Nanobody designs against the Lactococcus Spx/MgsR family RNA polymerase-binding regulatory protein

Target sequence: MIKIYLSGSCSSCRKAKKWLRKHHIEFEEINLSKDFMEKDDLIKILSLTENGFEDIIATRGKTYASLNYNFDELGLEKAFGLIQENPRLLKRPLIFDEDCLLIGFNEDGIRAFIPPEVRRIELRERLILV

Starting nanobody (VHH) sequence, numbered sequentially along the chain: EVQLVESGGGLVQPGGSLRLSCAASGFTFEFARMSWVRQAPGKGLEWVADILPVGDKTYYVDSVKGRFTISRDNAKKSLYLQMNSLRAEDTAVYYCARVIPINRYEFKIIHRGQGTLVTVSS

Predicted structure:
């Protein structure tokens, strides 16, 4: 199941939802103005990043500047708590499932969420790229 | 500095068991998707198993399903592979790896250890 973390004032978020609906792709929407990020979702998102919190924290915003924390040096519980208290810390939208993450909206990147024509490739079920 | 140090390899008879361990340091282990990959003599890398950071979802290549179990201990920053009912075809150097999926079929290895040799032979 695809999940989207977003806010109502986010134009990239509206574009992402519009695109997924146009392509008949099912998704669960979580509005950070009304709901909180789940801890398991944060862990899943982080596992899909190359650089951890650096990839998902909006470091150029006033909220980040006022906190004066290096998120990569925090433990999970402290970082999660700060995000719960300050959802504007997160880049938006965050679009993800088990194997794909898109931060923000771009039309090429979001195509990763189109369901593939399912065909199991025995020798290459998982390709290793280095 | 990131380090992944594998241990537990050795010589075992067909049908035997081994437990591989991997000690991780230098990155936030509990956020990482971890894998075991292996390289048989004269062959390329083969993905063996994955485990998500929470540890509740695991995935295996078909040839090892029901015989191998991947697990992790986030408090000890350790990854494990319990290998049962070993076969000659399981002979390989086994590597602990941090991976990122690129799509449903492709993984990128971010970090990999030096490996531990498993030999299954009469």
């Amino acid at each position: 199941m695809i999940k989207i973390y977003l806010s109502g004032s986010c134009s990239s978020c509206r574009k992402a939802k519009k695109w997924l609906r146009k392509h008949h792709i099912e998704f669960e929407e979580i509005n950070l103005s009304k709901d909180f990020m789940e801890k398991d979702d944060l862990i899943k998102i982080l596992s899909l990043t190359e650089n951890g919190f650096e990839d998902i924290i909006a470091t150029r915003g006033k909220t980040y500047a006022s906190l004066n924390y290096n998120f990569d040096e925090l433990g999970l519980e402290k970082a999660f708590g700060l995000i719960q208290e300050n959802p504007r810390l997160l880049k938006r939208p965050l679009i993800f499932d088990e194997d794909c993450l898109l931060i923000g909206f771009n039309e090429d990147g979001i195509r990763a969420f189109i369901p593939p024509e399912v065909r199991r490739i025995e020798l290459r079920e998982r390709l290793i790229l280095v | 500095e990131v380090q992944l140090v594998e241990s537990g390899g050795g010589l075992v008879q067909p049908g035997g068991s081994l437990r591989l361990s991997c000690a991780a340091s230098g990155f936030t282990f509990e956020f990482a998707r971890m894998s075991w990959v292996r390289q048989a003599p004269g062959k390329g890398l083969e993905w063996v198993a994955d485990i998500l950071p929470v540890g509740d979802k695991t995935y295996y290549v078909d040839s090892v399903k029901g015989r191998f179990t991947i697990s992790r201990d986030n408090a000890k920053k350790s990854l494990y592979l319990q290998m049962n009912s070993l076969r000659a075809e399981d002979t390989a150097v086994y590597y602990c790896a941090r991976v990122i999926p690129i799509n449903r079929y492709e993984f990128k290895i971010i970090h990999r250890g030096q490996g531990t040799l498993v030999t299954v032979s009469s």

All structures and changes in binding were predicted by computation, and none was confirmed by measurement.

1. I100G/R104L was predicted to weaken binding relative to the starting design, the first baseline. In the binder's CDR3, Ile100 had rested against target Leu48, Thr49 and Glu50, while Arg104 had formed a salt bridge with target Asp97 and touched Asp99 and Pro116. The design could not be placed reliably on the target. Losing either the hydrophobic side chain or the charge facing an acidic loop could have been responsible.

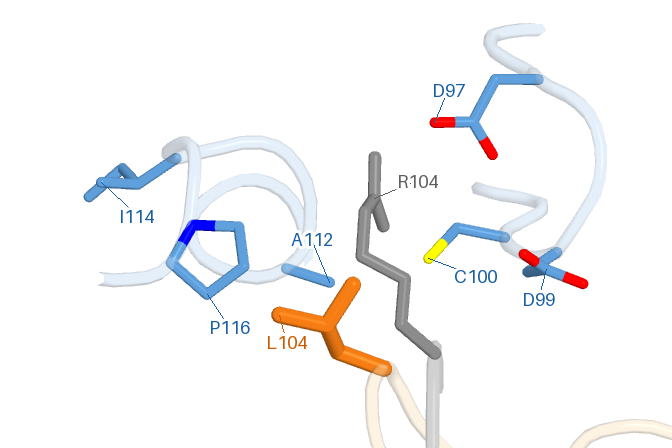
R104L is shown with the variant laid onto the baseline's pose, the old side chain in gray, the new one in orange, and target residues including Asp97, Asp99 and Pro116 in blue. Here and below, any dashes link polar atoms that lie close in one sampled model; some don't hold up in repeat predictions, and the text doesn't count them.

2. With R104N/K108I swapped in, the nanobody ended up a weaker binder in the prediction. Binder Arg104 and Lys108 had paired with target Asp97 and Glu50, respectively, and neither neutral replacement could form a salt bridge. No dependable pose emerged, so the loss of charge pairing was only an inferred cause.

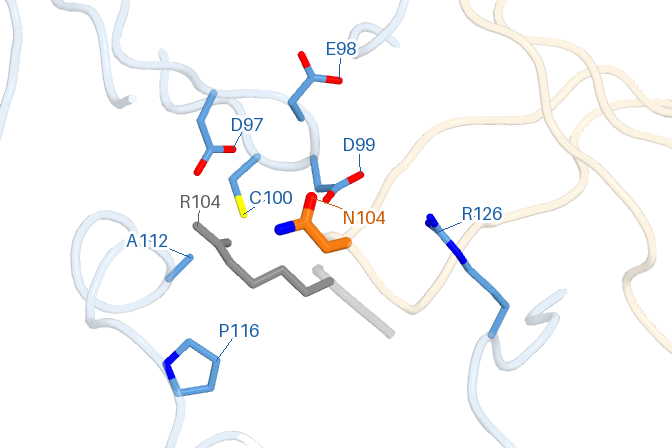
R104N is shown near target Asp97, Asp99 and Pro116, with the variant laid onto the baseline's pose.

3. After V54Y/I100W, the binder was expected to bind more loosely. Its CDR2 Val54 had touched Ile43 on a target helix, and its Ile100 had lain along target Leu48 to Glu50. Large aromatic rings may have crowded one or both sites, although the new complex was too uncertain to show this.

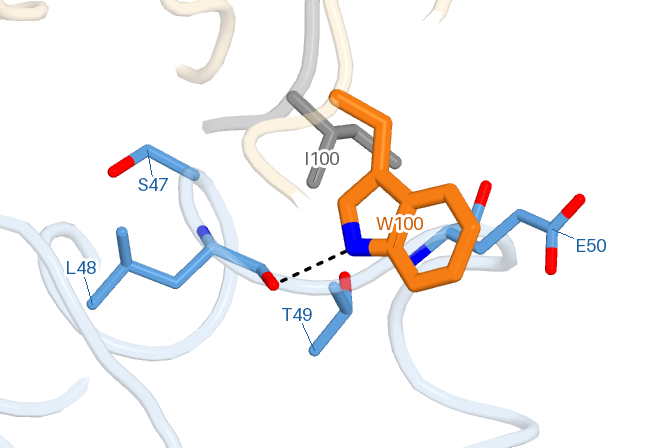
I100W is shown beside target Ser47, Leu48, Thr49 and Glu50.

4. I109T had essentially no effect on predicted binding and was not kept. In CDR3, threonine gave up the isoleucine's packing against target Ile128 and Val130 but retained the backbone hydrogen bond to Leu129. Elsewhere, binder Asp62 gained a salt bridge with target Arg124. Either the backbone pairing mattered more than the side chain here, or the new contact offset the loss.

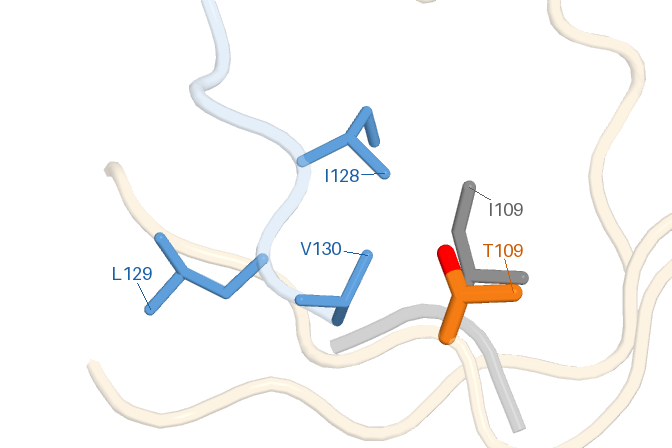
I109T is shown with target Ile128, Leu129 and Val130.

5. Swapping in F107D gave a weaker predicted binder. CDR3 Phe107 had leaned on target Arg126 while its backbone hydrogen-bonded to that of Leu127 and Leu129. Aspartate might seem a natural partner for arginine, but it lacks the ring's broad surface and is poorly suited to strand-like pairing. With no trustworthy pose for the design, both explanations stayed tentative.

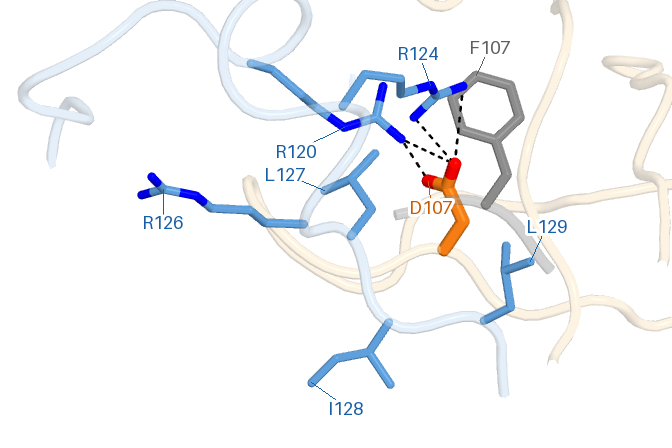
F107D is shown among target residues including Arg126, Leu127 and Leu129.

6. After F31V/I100V, the binder was predicted to bind far more tightly, and this design became the baseline. In CDR1, Phe31 had contacted target Leu46, Phe53 and Leu76. Valine kept Leu46 and Leu76, exchanged Phe53 for Ile43, and added a backbone hydrogen bond to target Ser47. Binder Val100 still met target Leu48 and Thr49, though no longer Glu50, and binder Arg33 and Lys57 lost some contact with target Glu98. Smaller side chains may have let the loops settle closer to the target, but neither replacement could be credited alone.

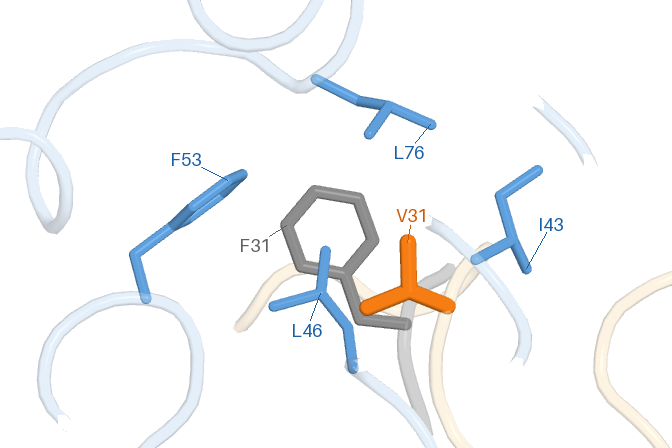
F31V is shown with target Ile43, Leu46, Phe53 and Leu76.

7. L52K/R104F greatly weakened computed binding. CDR2 Leu52 had lain against target Glu98, and binder Arg104 had bridged to target Asp97 while touching Cys100 and Pro116. The new arrangement could not be modelled with confidence. Phenylalanine could not supply the salt bridge, and any attraction between the lysine and target Glu98 was apparently not enough to compensate.

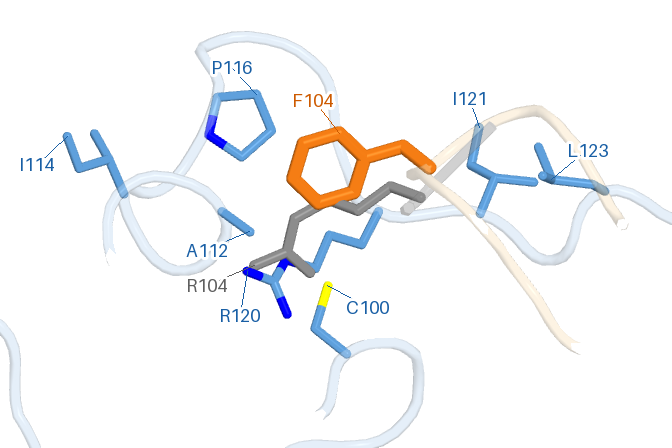
R104F is shown near target residues including Cys100, Ala112 and Pro116.

8. With R33H/K108L in place, the nanobody was modelled as a far weaker binder. CDR1 Arg33 had formed a salt bridge with target Asp99, despite lying near target Arg126. Binder Lys108 had paired with target Glu50 and touched Leu129. The pose was unresolved, but leucine and a mostly neutral histidine probably gave up more attraction than they saved in repulsion.

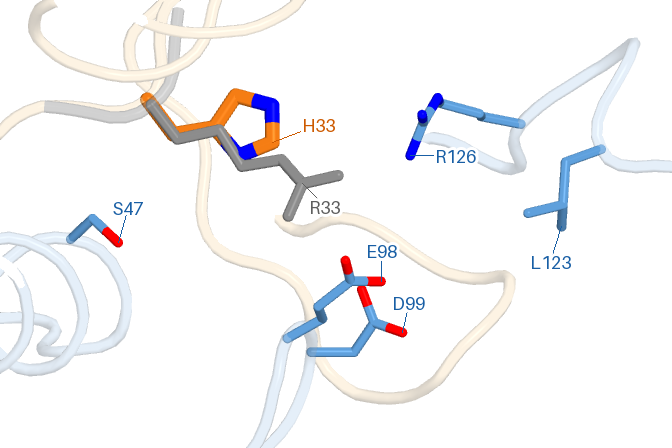
R33H is shown with target residues including Glu98, Asp99 and Arg126.

9. After E106G/I110A, looser binding was predicted. In CDR3, Glu106 had lain against target Leu127 and Leu129, and Ile110 against target Glu50. The glycine only grazed target Arg126 and Ile128, and the alanine scarcely reached Glu50. The salt bridge from binder Arg33 to target Asp99 also disappeared. Trimming the side chains plausibly cost more than new contacts elsewhere restored.

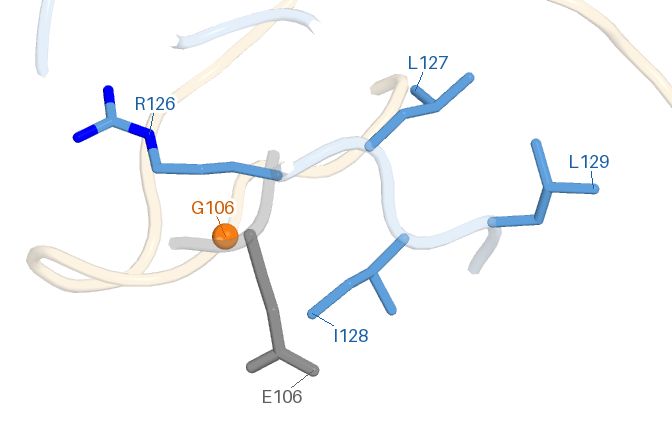
E106G is shown alongside target Arg126, Leu127, Ile128 and Leu129.

10. V31Y/P53S was predicted to weaken binding sharply. Binder Val31 had occupied the hydrophobic patch of target Ile43, Leu46 and Leu76, with CDR2 Pro53 nearby against target Ile43 and Ser47. Tyrosine may have been too bulky, and serine may have left CDR2 more flexible and less able to pack. There was no reliable structure to distinguish these possibilities.

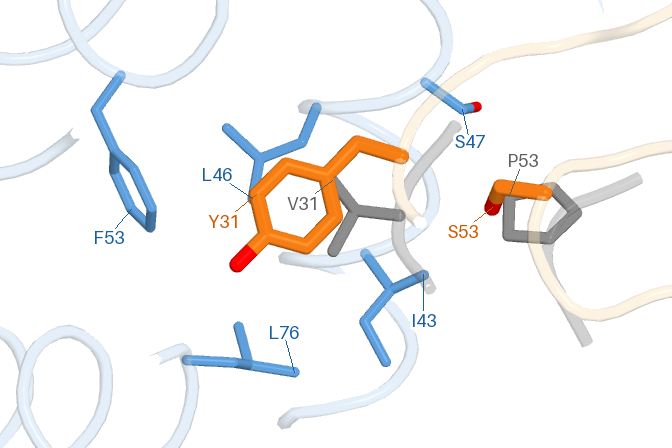
V31Y/P53S is shown with target Ile43, Leu46, Ser47, Phe53 and Leu76.

11. Swapping in L52S/K108N left a much weaker predicted binder. Binder Ser52 lost the leucine's contact with target Glu98, and binder Asn108 only brushed target Glu50, where lysine had made a salt bridge. The pose shifted, bringing CDR3 against target Ile121, Glu122 and Arg124 and taking framework Trp47 off target Ile128. One or both of the original side chains may therefore have helped hold the binder in register.

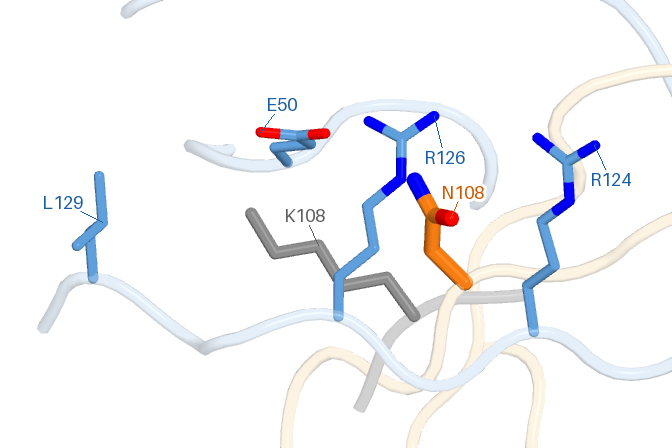
K108N is shown with target Glu50, Arg124, Arg126 and Leu129.

12. After T28Y/I110L, the binder was expected to bind more tightly, and both replacements entered the baseline. CDR1 Thr28 had hardly reached target Leu76. Tyrosine extended across target Phe53, Asp72 and Gly75 and hydrogen-bonded to the backbone of Phe71 and Gly75. Binder Leu110 met target Glu50 as isoleucine had, while the hydrogen bond from binder Val31 to target Ser47 was among the contacts lost. The tyrosine's reach and polar tip offered the likelier explanation, although it was not tested alone.

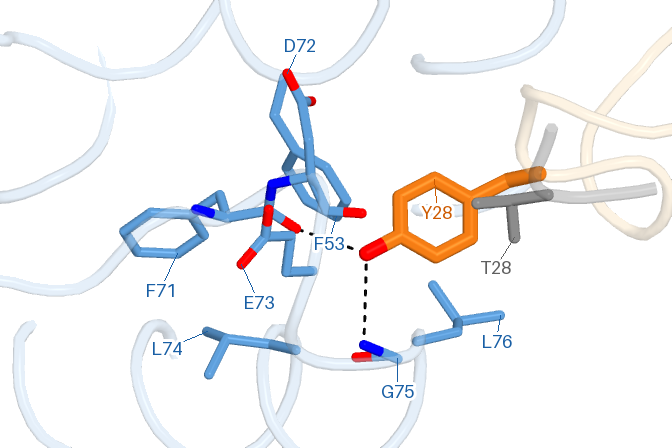
T28Y is shown among target residues including Phe53, Phe71, Asp72 and Gly75.

13. P53N/R98N strongly weakened modelled binding. Binder Asn53 kept the proline's contact with target Ile43 but not with Ser47. In CDR3, Arg98 had only skimmed target Glu50, and asparagine found no lasting partner. The backbone hydrogen bond from binder Tyr105 to target Leu127 was also lost. The local changes looked small for so large a drop, suggesting that the proline or the arginine also supported loop shape.

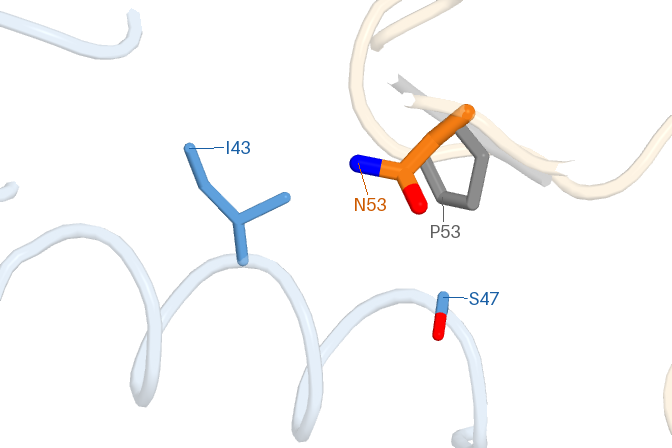
P53N is shown beside target Ile43 and Ser47.

14. With G55N swapped in, the nanobody ended up a stronger predicted binder and became the baseline. Neither glycine nor asparagine at this CDR2 position made consistent contact with the target, and the only other change was lost packing between binder Asp62 and target Arg124. The contacts did not explain the gain.

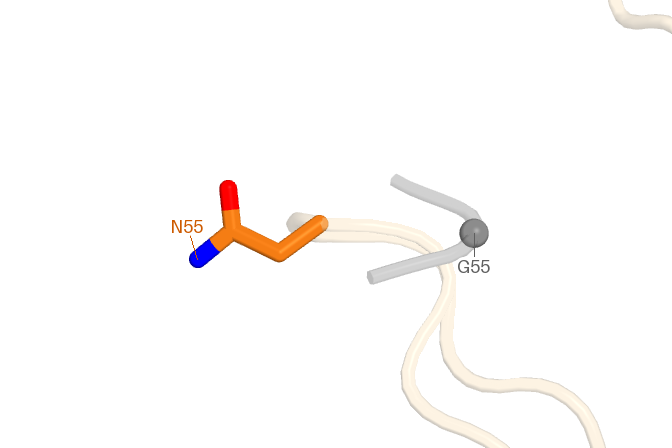
G55N is shown with the old binder laid onto the new pose and no target residue close enough to be drawn.

15. After P53N/V54R, the binder was predicted to bind far more loosely. Its Asn53 again touched target Ile43 without Ser47. Binder Val54 had nestled against target Asp40, Ile43 and Lys44, whereas arginine made no stable contact, and binder Lys57 lost its salt bridge with target Glu98. A long, positive side chain may have fitted poorly beside target Lys44, but losing the proline could also have unsettled CDR2.

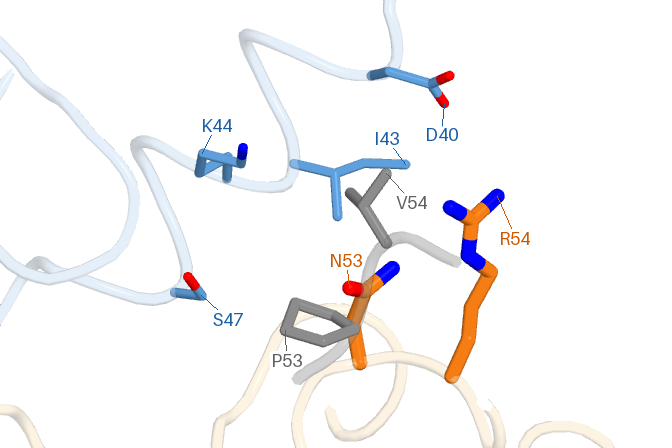
P53N/V54R is shown with target Asp40, Ile43, Lys44 and Ser47.

16. V54I/E106G left predicted binding about the same and was not carried forward. Binder Ile54 preserved the contacts with target Asp40, Ile43 and Lys44, as suited a similar branched side chain. Binder Gly106 lost target Leu129 and only grazed Leu127. Unless the isoleucine masked a loss, binder Glu106 contributed little, which pointed tentatively to I110A as the costlier replacement in design 9.

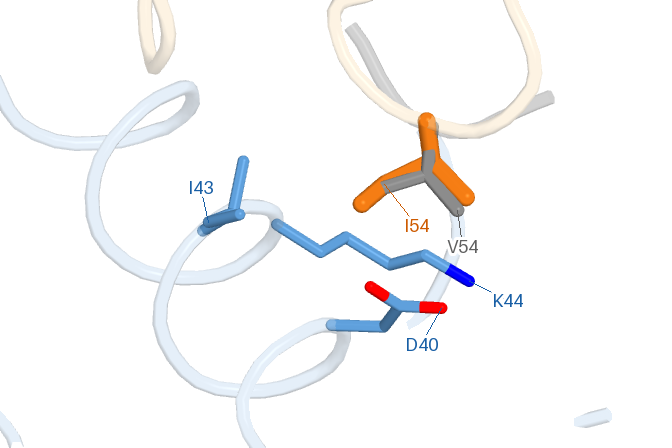
V54I is shown against target Asp40, Ile43 and Lys44.

17. Swapping in V31M produced a far weaker binder in the prediction. The CDR1 methionine still reached target Leu46 and Leu76 but lost Ile43, and a new contact between framework Val37 and target Ile128 did not make up the difference. As a lone replacement, it suggested that hydrophobicity was not enough at this patch and that valine's compact, branched shape mattered.

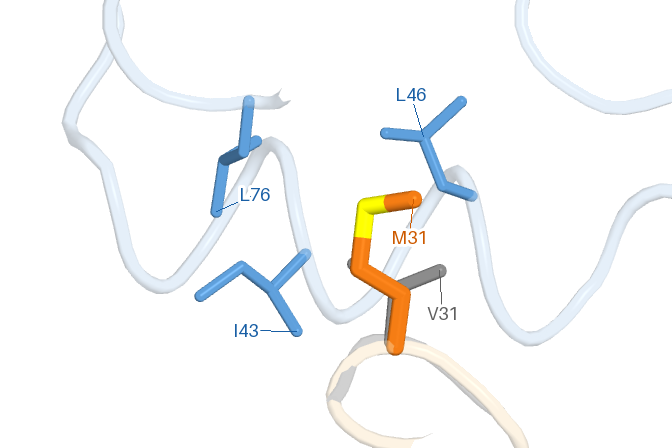
V31M is shown with target Ile43, Leu46 and Leu76.

The best design overall was design 14, which carried T28Y/F31V/G55N/I100V/I110L. It was predicted to bind far better than the start, and its interface was modelled with confidence.

Final sequence: EVQLVESGGGLVQPGGSLRLSCAASGFYFEVARMSWVRQAPGKGLEWVADILPVNDKTYYVDSVKGRFTISRDNAKKSLYLQMNSLRAEDTAVYYCARVVPINRYEFKILHRGQGTLVTVSS

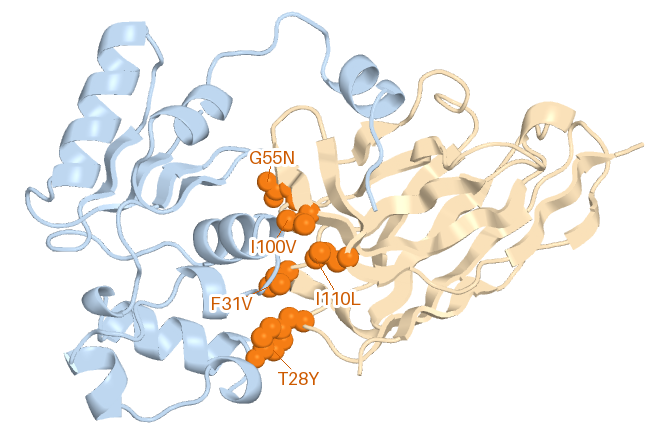
The whole final complex is shown with the target in pale blue, the binder in pale orange and the side chains that differ from the start as orange spheres.

The predictions favored compact hydrophobic side chains against the target's helical surface around Ile43, Leu46, Leu48 and Leu76. In the binder, that meant valine at 31, proline at 53, valine or isoleucine at 54, and valine at 100, with the clearest evidence at 31. A larger residue suited binder position 28, where tyrosine reached target Phe53 and the backbone from Phe71 to Gly75. Asparagine was preferred to glycine at binder position 55, for no visible reason.

At the target's acidic loops, the favored designs kept positive partners: binder Arg33 for target Asp99, Lys57 for Glu98, Arg104 for Asp97, and Lys108 for Glu50. Along the target's C-terminal tail, they kept binder Phe107, which in the final model lay against target Ile128 and paired with the backbone of Leu129. The side chains at binder positions 106 and 109 appeared more forgiving.

The predictions argued directly against methionine at binder position 31 and aspartate at 107. Less certainly, because the replacements came in pairs, they disfavored aromatic bulk at 31, 54 or 100, arginine at 54, polar substitutes for Leu52 or Pro53, very small residues at 100 or 110, and removal of the positive charge at 33, 104 or 108.